# Fitting a minibinder to holo-[acyl-carrier-protein] synthase

The surface covered by the binder on holo-[acyl-carrier-protein] synthase from Mycoplasmoides gallisepticum consisted mostly of β-strands from the two ends of the target chain. Valine, isoleucine and methionine side chains lay there among small polar residues and charged groups. The starting design was a 69-residue minibinder that met this surface with an N-terminal loop and two helices.

Target sequence: MIIGVGIDVVSIDRFQAKKSDEFIKKLLTEHEQNKYKTVIGESNQNIFLAIRWSLKEAIFKALKTWDEFTQLEIRKIHGAYECSLNEKIKLHLSISHEGQRLVAMAVAERI

Starting binder sequence: DFLERIFLRFDYSPELEEELRESYRVLERYIKEFRRENKEDFSEESRKFMKELEKFKKFLERLLSFFQQ

This is the structural model for those sequences.
Amino acid sequence: MIIGVGIDVVSIDRFQAKKSDEFIKKLLTEHEQNKYKTVIGESNQNIFLAIRWSLKEAIFKALKTWDEFTQLEIRKIHGAYECSLNEKIKLHLSISHEGQRLVAMAVAERI
Amino acid sequence: DFLERIFLRFDYSPELEEELRESYRVLERYIKEFRRENKEDFSEESRKFMKELEKFKKFLERLLSFFQQ
């Protein structure tokens, strides 16, 4: 049963100047930070950060809840983005980007 | 692509309906702006992105159709 939907749109180039340790620790869990450290190139880093920001923003909108970004952990499994909350809520994530434009959608479903 | 495979069942609330309508307005405005800014751009990348935006829009329209009584 769907309980919420969220959409977030961002410009990827916003993240060119958002790579301080403080920002990274506010946005990313430790697991995500370990993944981030393996990303090669500033453009790919911008995309990595934009994806996590926009998916987490979309999730908060879908849940009607604002919390710290580190309460959410985005994983890419078999080419799809996933985020596990608990056994009662399933999150469905979709993202698309072209050039500097990125759109993310999150659908919250009660199991 | 979960947008086409998800079962459309709602735990209806006025808050959910308002959230869906706001998300639709945001997306619709974004699509309008993208079309205006890319009116002469026929690249494959721009067409693919517009196609994805239209999929999101159609998904929201399907959800909103359940509130029309």

All structures were computed, and each change in binding reflects a model's assessment of the predicted interface, not a measurement. Each variant was built on, and compared with, the current lead, meaning the best design up to that point.

## L20K and Y30F

The first variant combined L20K and Y30F in the binder's first helix, where L20 had rested on target V5 and Y30 on target V9. The pair was disfavored by the calculation. No reliable bound arrangement emerged. Placing a charged lysine against valine was a plausible cause, although the two mutations were not separated here.

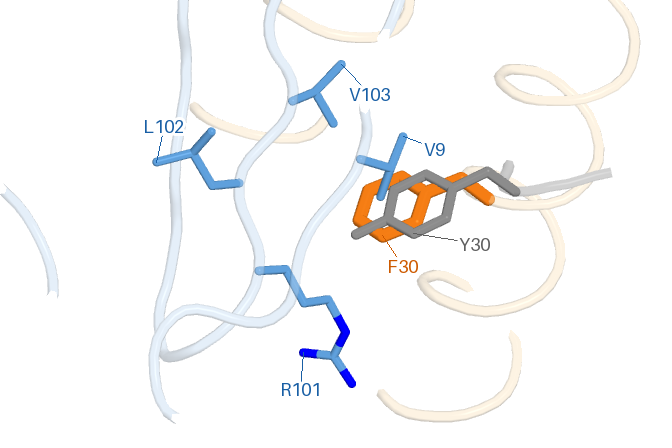
Y30F near target V9, R101, L102 and V103, with the old side chain gray, the new one orange and target residues blue. In every panel, a dashed line is a polar contact in that particular model; the discussion ignores those that don't recur across predictions.

## L53A

In the binder's second helix, L53A shortened a leucine that lay against target V103. Predicted affinity was lower, and the binder's placement became uncertain. Alanine probably could not reach far enough to cover the valine.

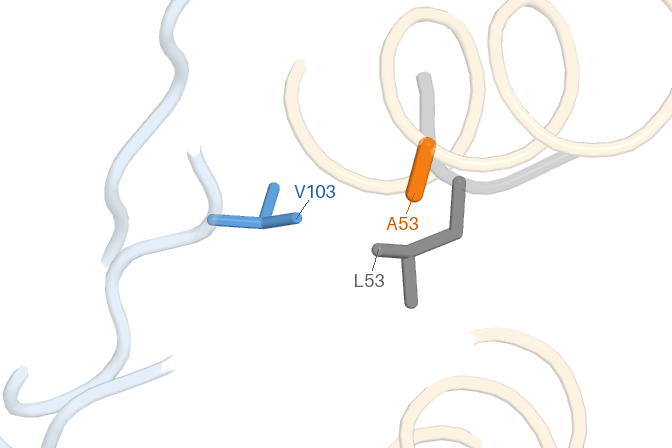
L53A beside target V103.

## L16Y

Binder L16, in the first helix, only grazed target I2, I3, G4 and K64 before its mutation to tyrosine. L16Y was expected to hurt. The model offered no dependable complex, but the larger, more rigid side chain may have been hard to accommodate.

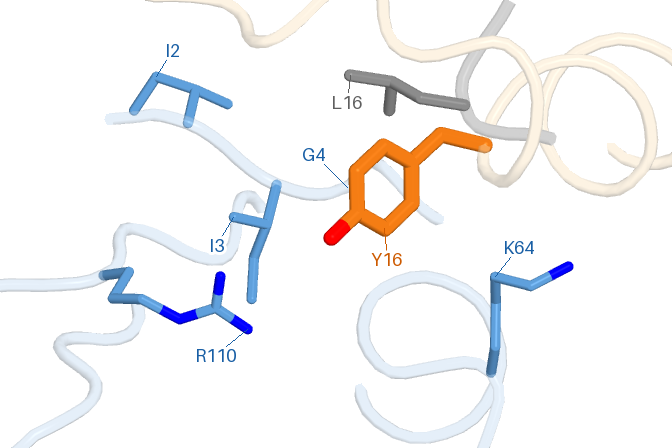
L16Y with target I2, I3, G4, K64 and R110.

## F2M

F2M replaced a ring in the binder's loop that nestled against target H92, L93, S94 and V107. This variant was less likely to bind, by the model, which could not position it with confidence. Flexible methionine was perhaps a poor substitute for a broad, flat ring.

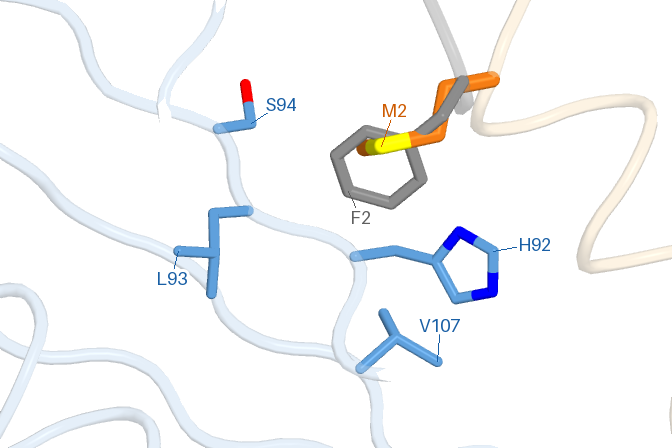
F2M against target H92, L93, S94 and V107.

## L60W

L60W enlarged a second-helix leucine that made only glancing contact with target V5, I7 and M105. The result was expected to be a weaker binder. Its binding geometry was unresolved, so crowding by tryptophan remained only a possibility. Light contact need not mean that there is room to spare.

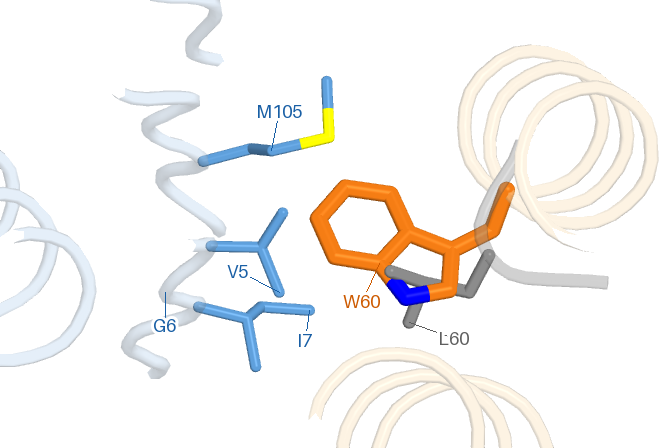
L60W near target V5, G6, I7 and M105.

## R9N

R9N altered a binder loop residue whose backbone formed a hydrogen bond with the backbone of target I2. The calculation disfavored it and gave no trustworthy complex, leaving the starting design as the current lead. Asparagine can make the same backbone bond, so that contact did not explain the result.

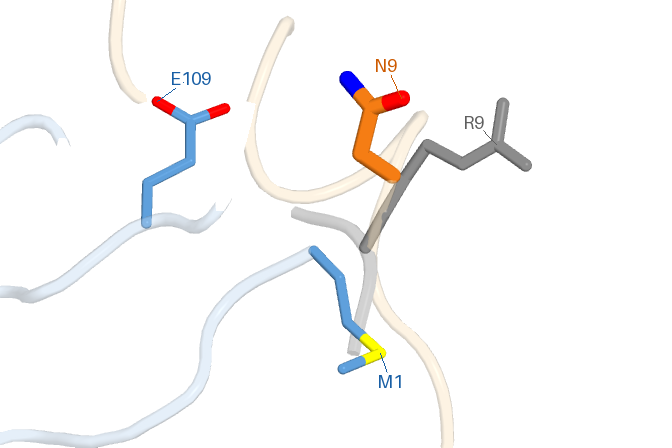
R9N with target M1 and E109.

## F56M

F56M exchanged a second-helix ring that sat on target S94, V103 and M105 for methionine. Predicted affinity was higher, and the variant became the current lead. M56 kept target S94 and M105 and reached I95 in place of V103, while binder I6 lost its contact with target I2. A flexible chain may have followed this stretch of strand better than a ring.

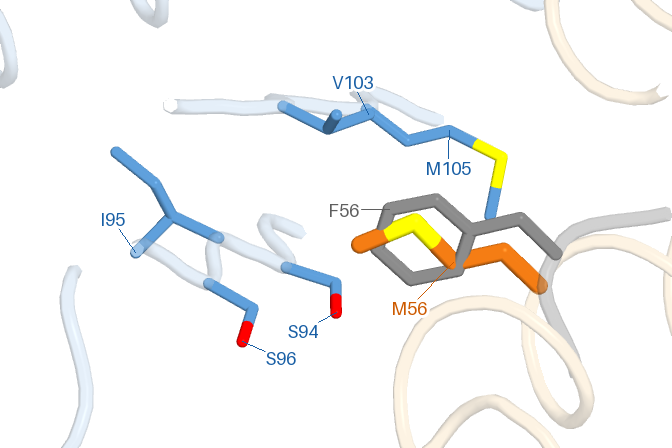
F56M among target S94, I95, S96, V103 and M105.

## F2I

F2I put isoleucine in place of the loop phenylalanine covering target H92, L93, S94 and V107. The mutation was expected to hurt. Of that patch, isoleucine retained only H92, although binder I6 regained target I2. As with F2M, the likely problem was losing the ring's broad coverage.

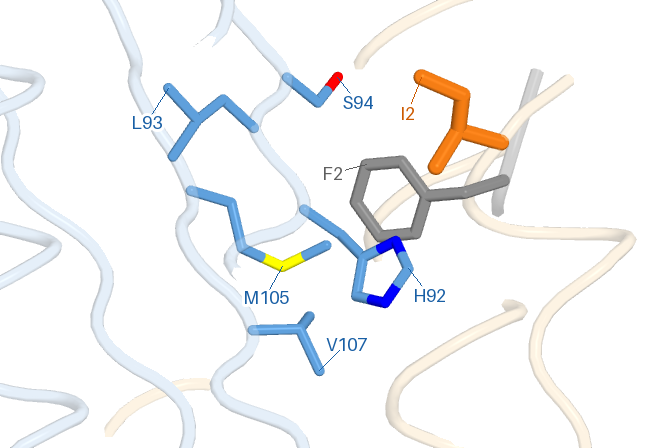
F2I with target H92, L93, S94, M105 and V107.

## L60S

Binder L60, which now rested on target M105, was mutated to serine. Predicted affinity was far lower for L60S, and no convincing binding mode was found. A small polar group probably left the methionine poorly covered. Together with L60W, this suggested a need for a medium-sized hydrophobic side chain.

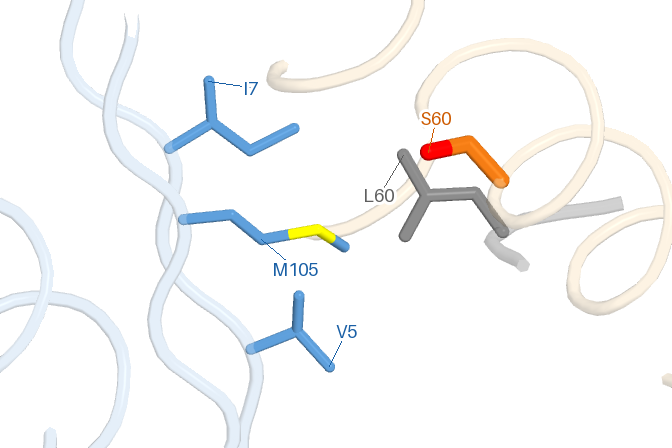
L60S near target V5, I7 and M105.

## D11S

D11S removed the charge from a binder loop residue lying against target M1. The calculation strongly disfavored the variant and could not place it reliably. D11 had formed a salt bridge with target R110 in the starting design, but not in the current lead, so the contacts did not readily explain so large an effect.

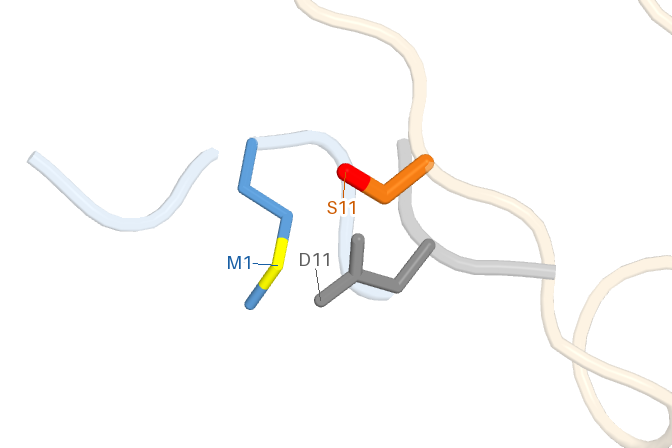
D11S beside target M1.

## Y30W and E37F

Y30W and E37F changed the first helix, where Y30 contacted target V9, R101 and V103, and E37 formed a salt bridge with R101. This variant was much less likely to bind, by the model, and was set aside. Its bound structure was uncertain. Loss of the charge pair, the bulk of tryptophan, or both could have been responsible.

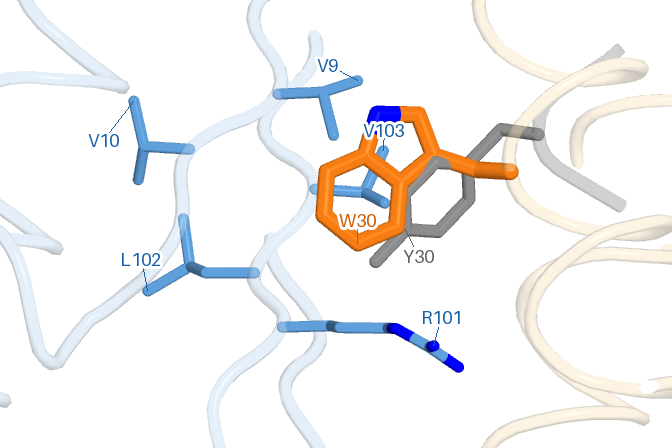
Y30W with target V9, V10, R101, L102 and V103.

## E19Q

E19Q neutralized a first-helix glutamate that lay against target K64 and formed a salt bridge with it. The mutation was expected to help and joined F56M in the current lead. Q19 settled against target G4 and V5 and formed hydrogen bonds to the backbones of V5 and K61. An amide can both donate and accept hydrogen bonds, which probably suited this backbone-rich site better than a carboxylate.

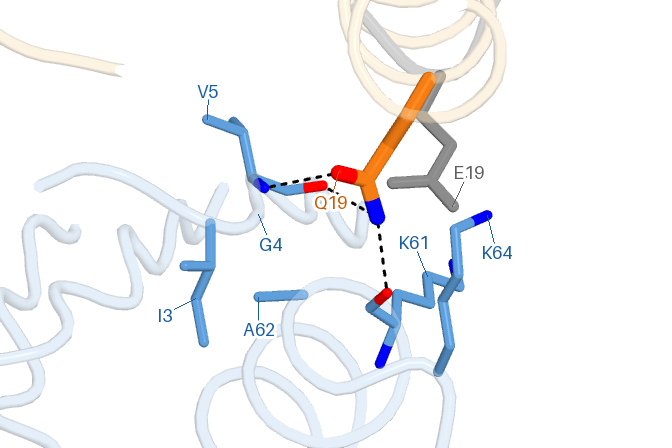
E19Q among target G4, V5, K61 and K64.

## L16S

L16S shrank the first-helix leucine that brushed target I2, I3 and G4. The variant was expected to be a much weaker binder. S16 only skimmed target K64. Binder Q19 lost its packing against target G4 and V5, and binder L27 lost target I7, although binder D11 gained a backbone hydrogen bond to target I2. Since tyrosine had also been disfavored, leucine may have been the appropriate size to seat the helix.

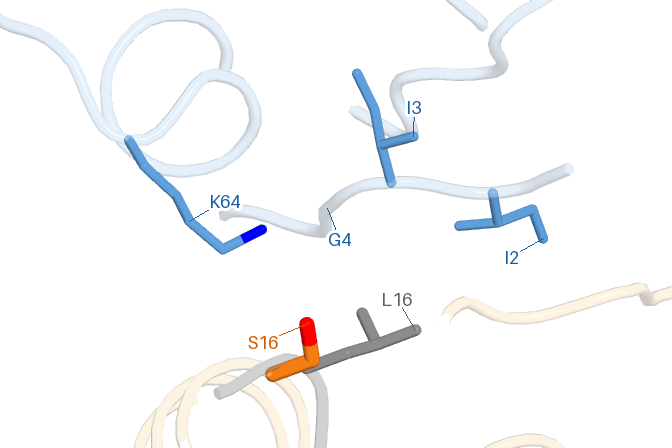
L16S near target I2, I3, G4 and K64.

## L3Y

L3Y introduced tyrosine at a binder loop position in marginal contact with target S94 and M105. Predicted affinity was about the same, and the current lead kept leucine. Y3 formed a hydrogen bond with S94 and leaned on M105, while binder I6 and L63 gained contact with target I2. These additions brought no clear benefit, perhaps because burying polar groups also carries a cost.

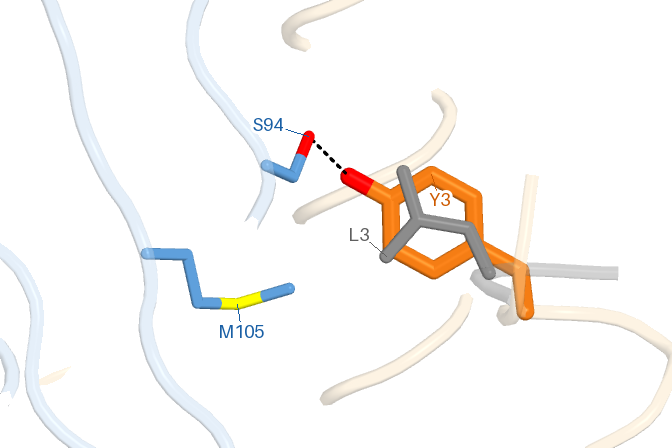
L3Y beside target S94 and M105.

## F34Y

F34Y added a hydroxyl to a first-helix ring resting on target R101. The calculation favored this mutation, and it was carried forward. Y34 stayed against R101 and formed a hydrogen bond with target E98. The likely advantage was a polar contact gained without giving up existing packing.

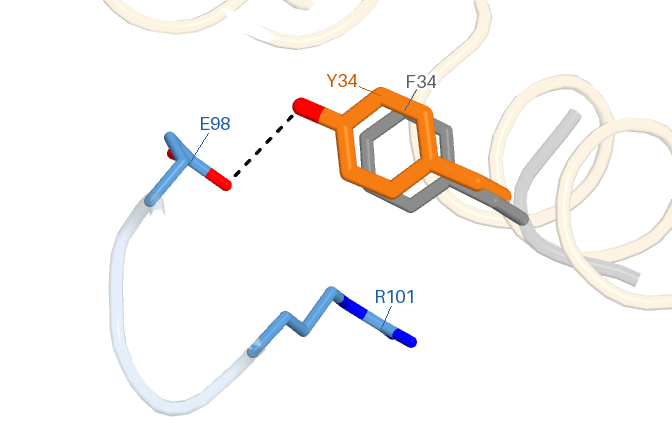
F34Y with target E98 and R101.

## Y30F and E45G

Y30F removed the hydroxyl from the binder ring on target V9, R101 and V103, while E45G removed a second-helix carboxylate at the fringe of target E98. The variant was more likely to bind, by the model, and became the current lead.

F30 kept the same partners, and G45 remained marginal to E98. Binder Y34 lost its hydrogen bond to E98, but binder D41 no longer sat close to that like-charged residue. Reduced repulsion was a plausible explanation, though neither mutation could be credited alone. The result also cast suspicion on L20K in the first variant.

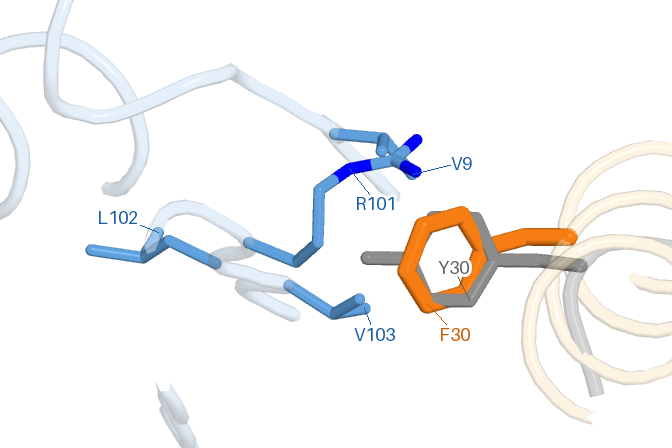
Y30F against target V9, R101, L102 and V103.

## L3Y in a new background

L3Y was made again in the updated lead, where binder L3 still only brushed target S94 and M105. It was expected neither to help nor to hurt appreciably, and was not kept. Tyrosine again formed a hydrogen bond with S94 and lay against M105, showing that added contacts need not raise predicted affinity.

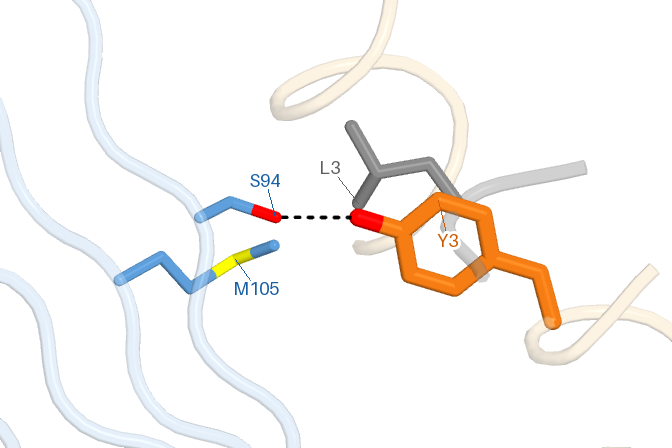
L3Y near target S94 and M105, with the old binder superimposed on the new pose.

## F2M and M56L

F2M and M56L replaced the loop ring on target H92, L93, S94 and V107 and the second-helix methionine on target S94, I95 and M105. Predicted affinity was lower, and both mutations were dropped.

Binder M2 retained only H92, while L56 touched target I7 and M105. Elsewhere, binder L3, I6 and R9 gained packing, but Q19, E52 and F59 lost theirs against target V5, S96 and V107, respectively. F2M had been disfavored alone and probably contributed here; the separate effect of M56L was unknown.

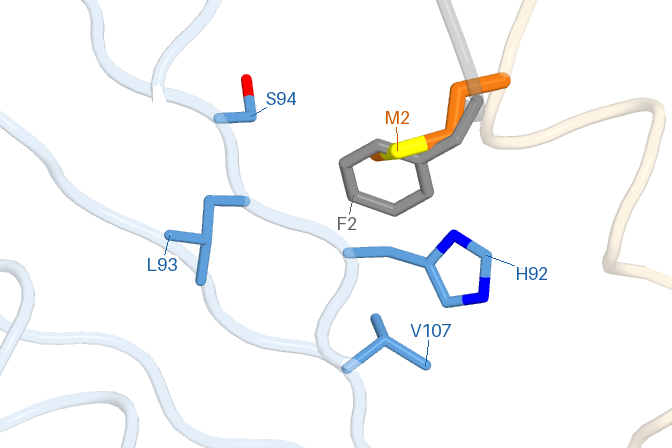
F2M with target H92, L93, S94 and V107.

## The final design

The best design overall carried E19Q, Y30F, F34Y, E45G and F56M. The calculation favored it far above the starting design and modelled its interface with confidence.

Final binder sequence: DFLERIFLRFDYSPELEEQLRESYRVLERFIKEYRRENKEDFSEGSRKFMKELEKMKKFLERLLSFFQQ

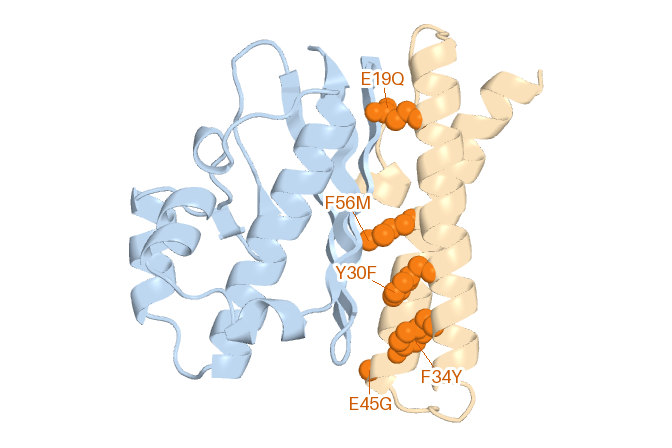
The whole final complex, with the target pale blue, the binder pale orange and side chains that differ from the start shown as orange spheres.

## What this target wants from a binder

The predictions favored well-fitted hydrophobic cover for the target's strands. At binder position 2, this meant phenylalanine spanning target H92, L93, S94 and V107. At position 56 it meant methionine against target S94, I95 and M105, and at positions 53 and 60, leucines on target V103 and M105. Leucine was also preferred at binder position 16 despite its slight direct contact. Binder L20, L27, F30, F49 and F59 extended the cover, although none was tested alone.

Among polar contacts, the predictions favored glutamine at binder position 19, bonding to the backbone of target V5 and K61. Around target R101, the best design placed tyrosine at position 34 and kept the salt bridge from E37. Less negative charge near target E98 may also have helped. In the binder loop, R9 and D11 were preferred to the replacements tried.

The predictions argued against replacing the ring at position 2, shrinking the leucines at 16, 53 or 60, or putting large aromatics at 16 or 60. On the less certain evidence of paired mutations, they also discouraged lysine at 20 and tryptophan at 30 combined with phenylalanine at 37.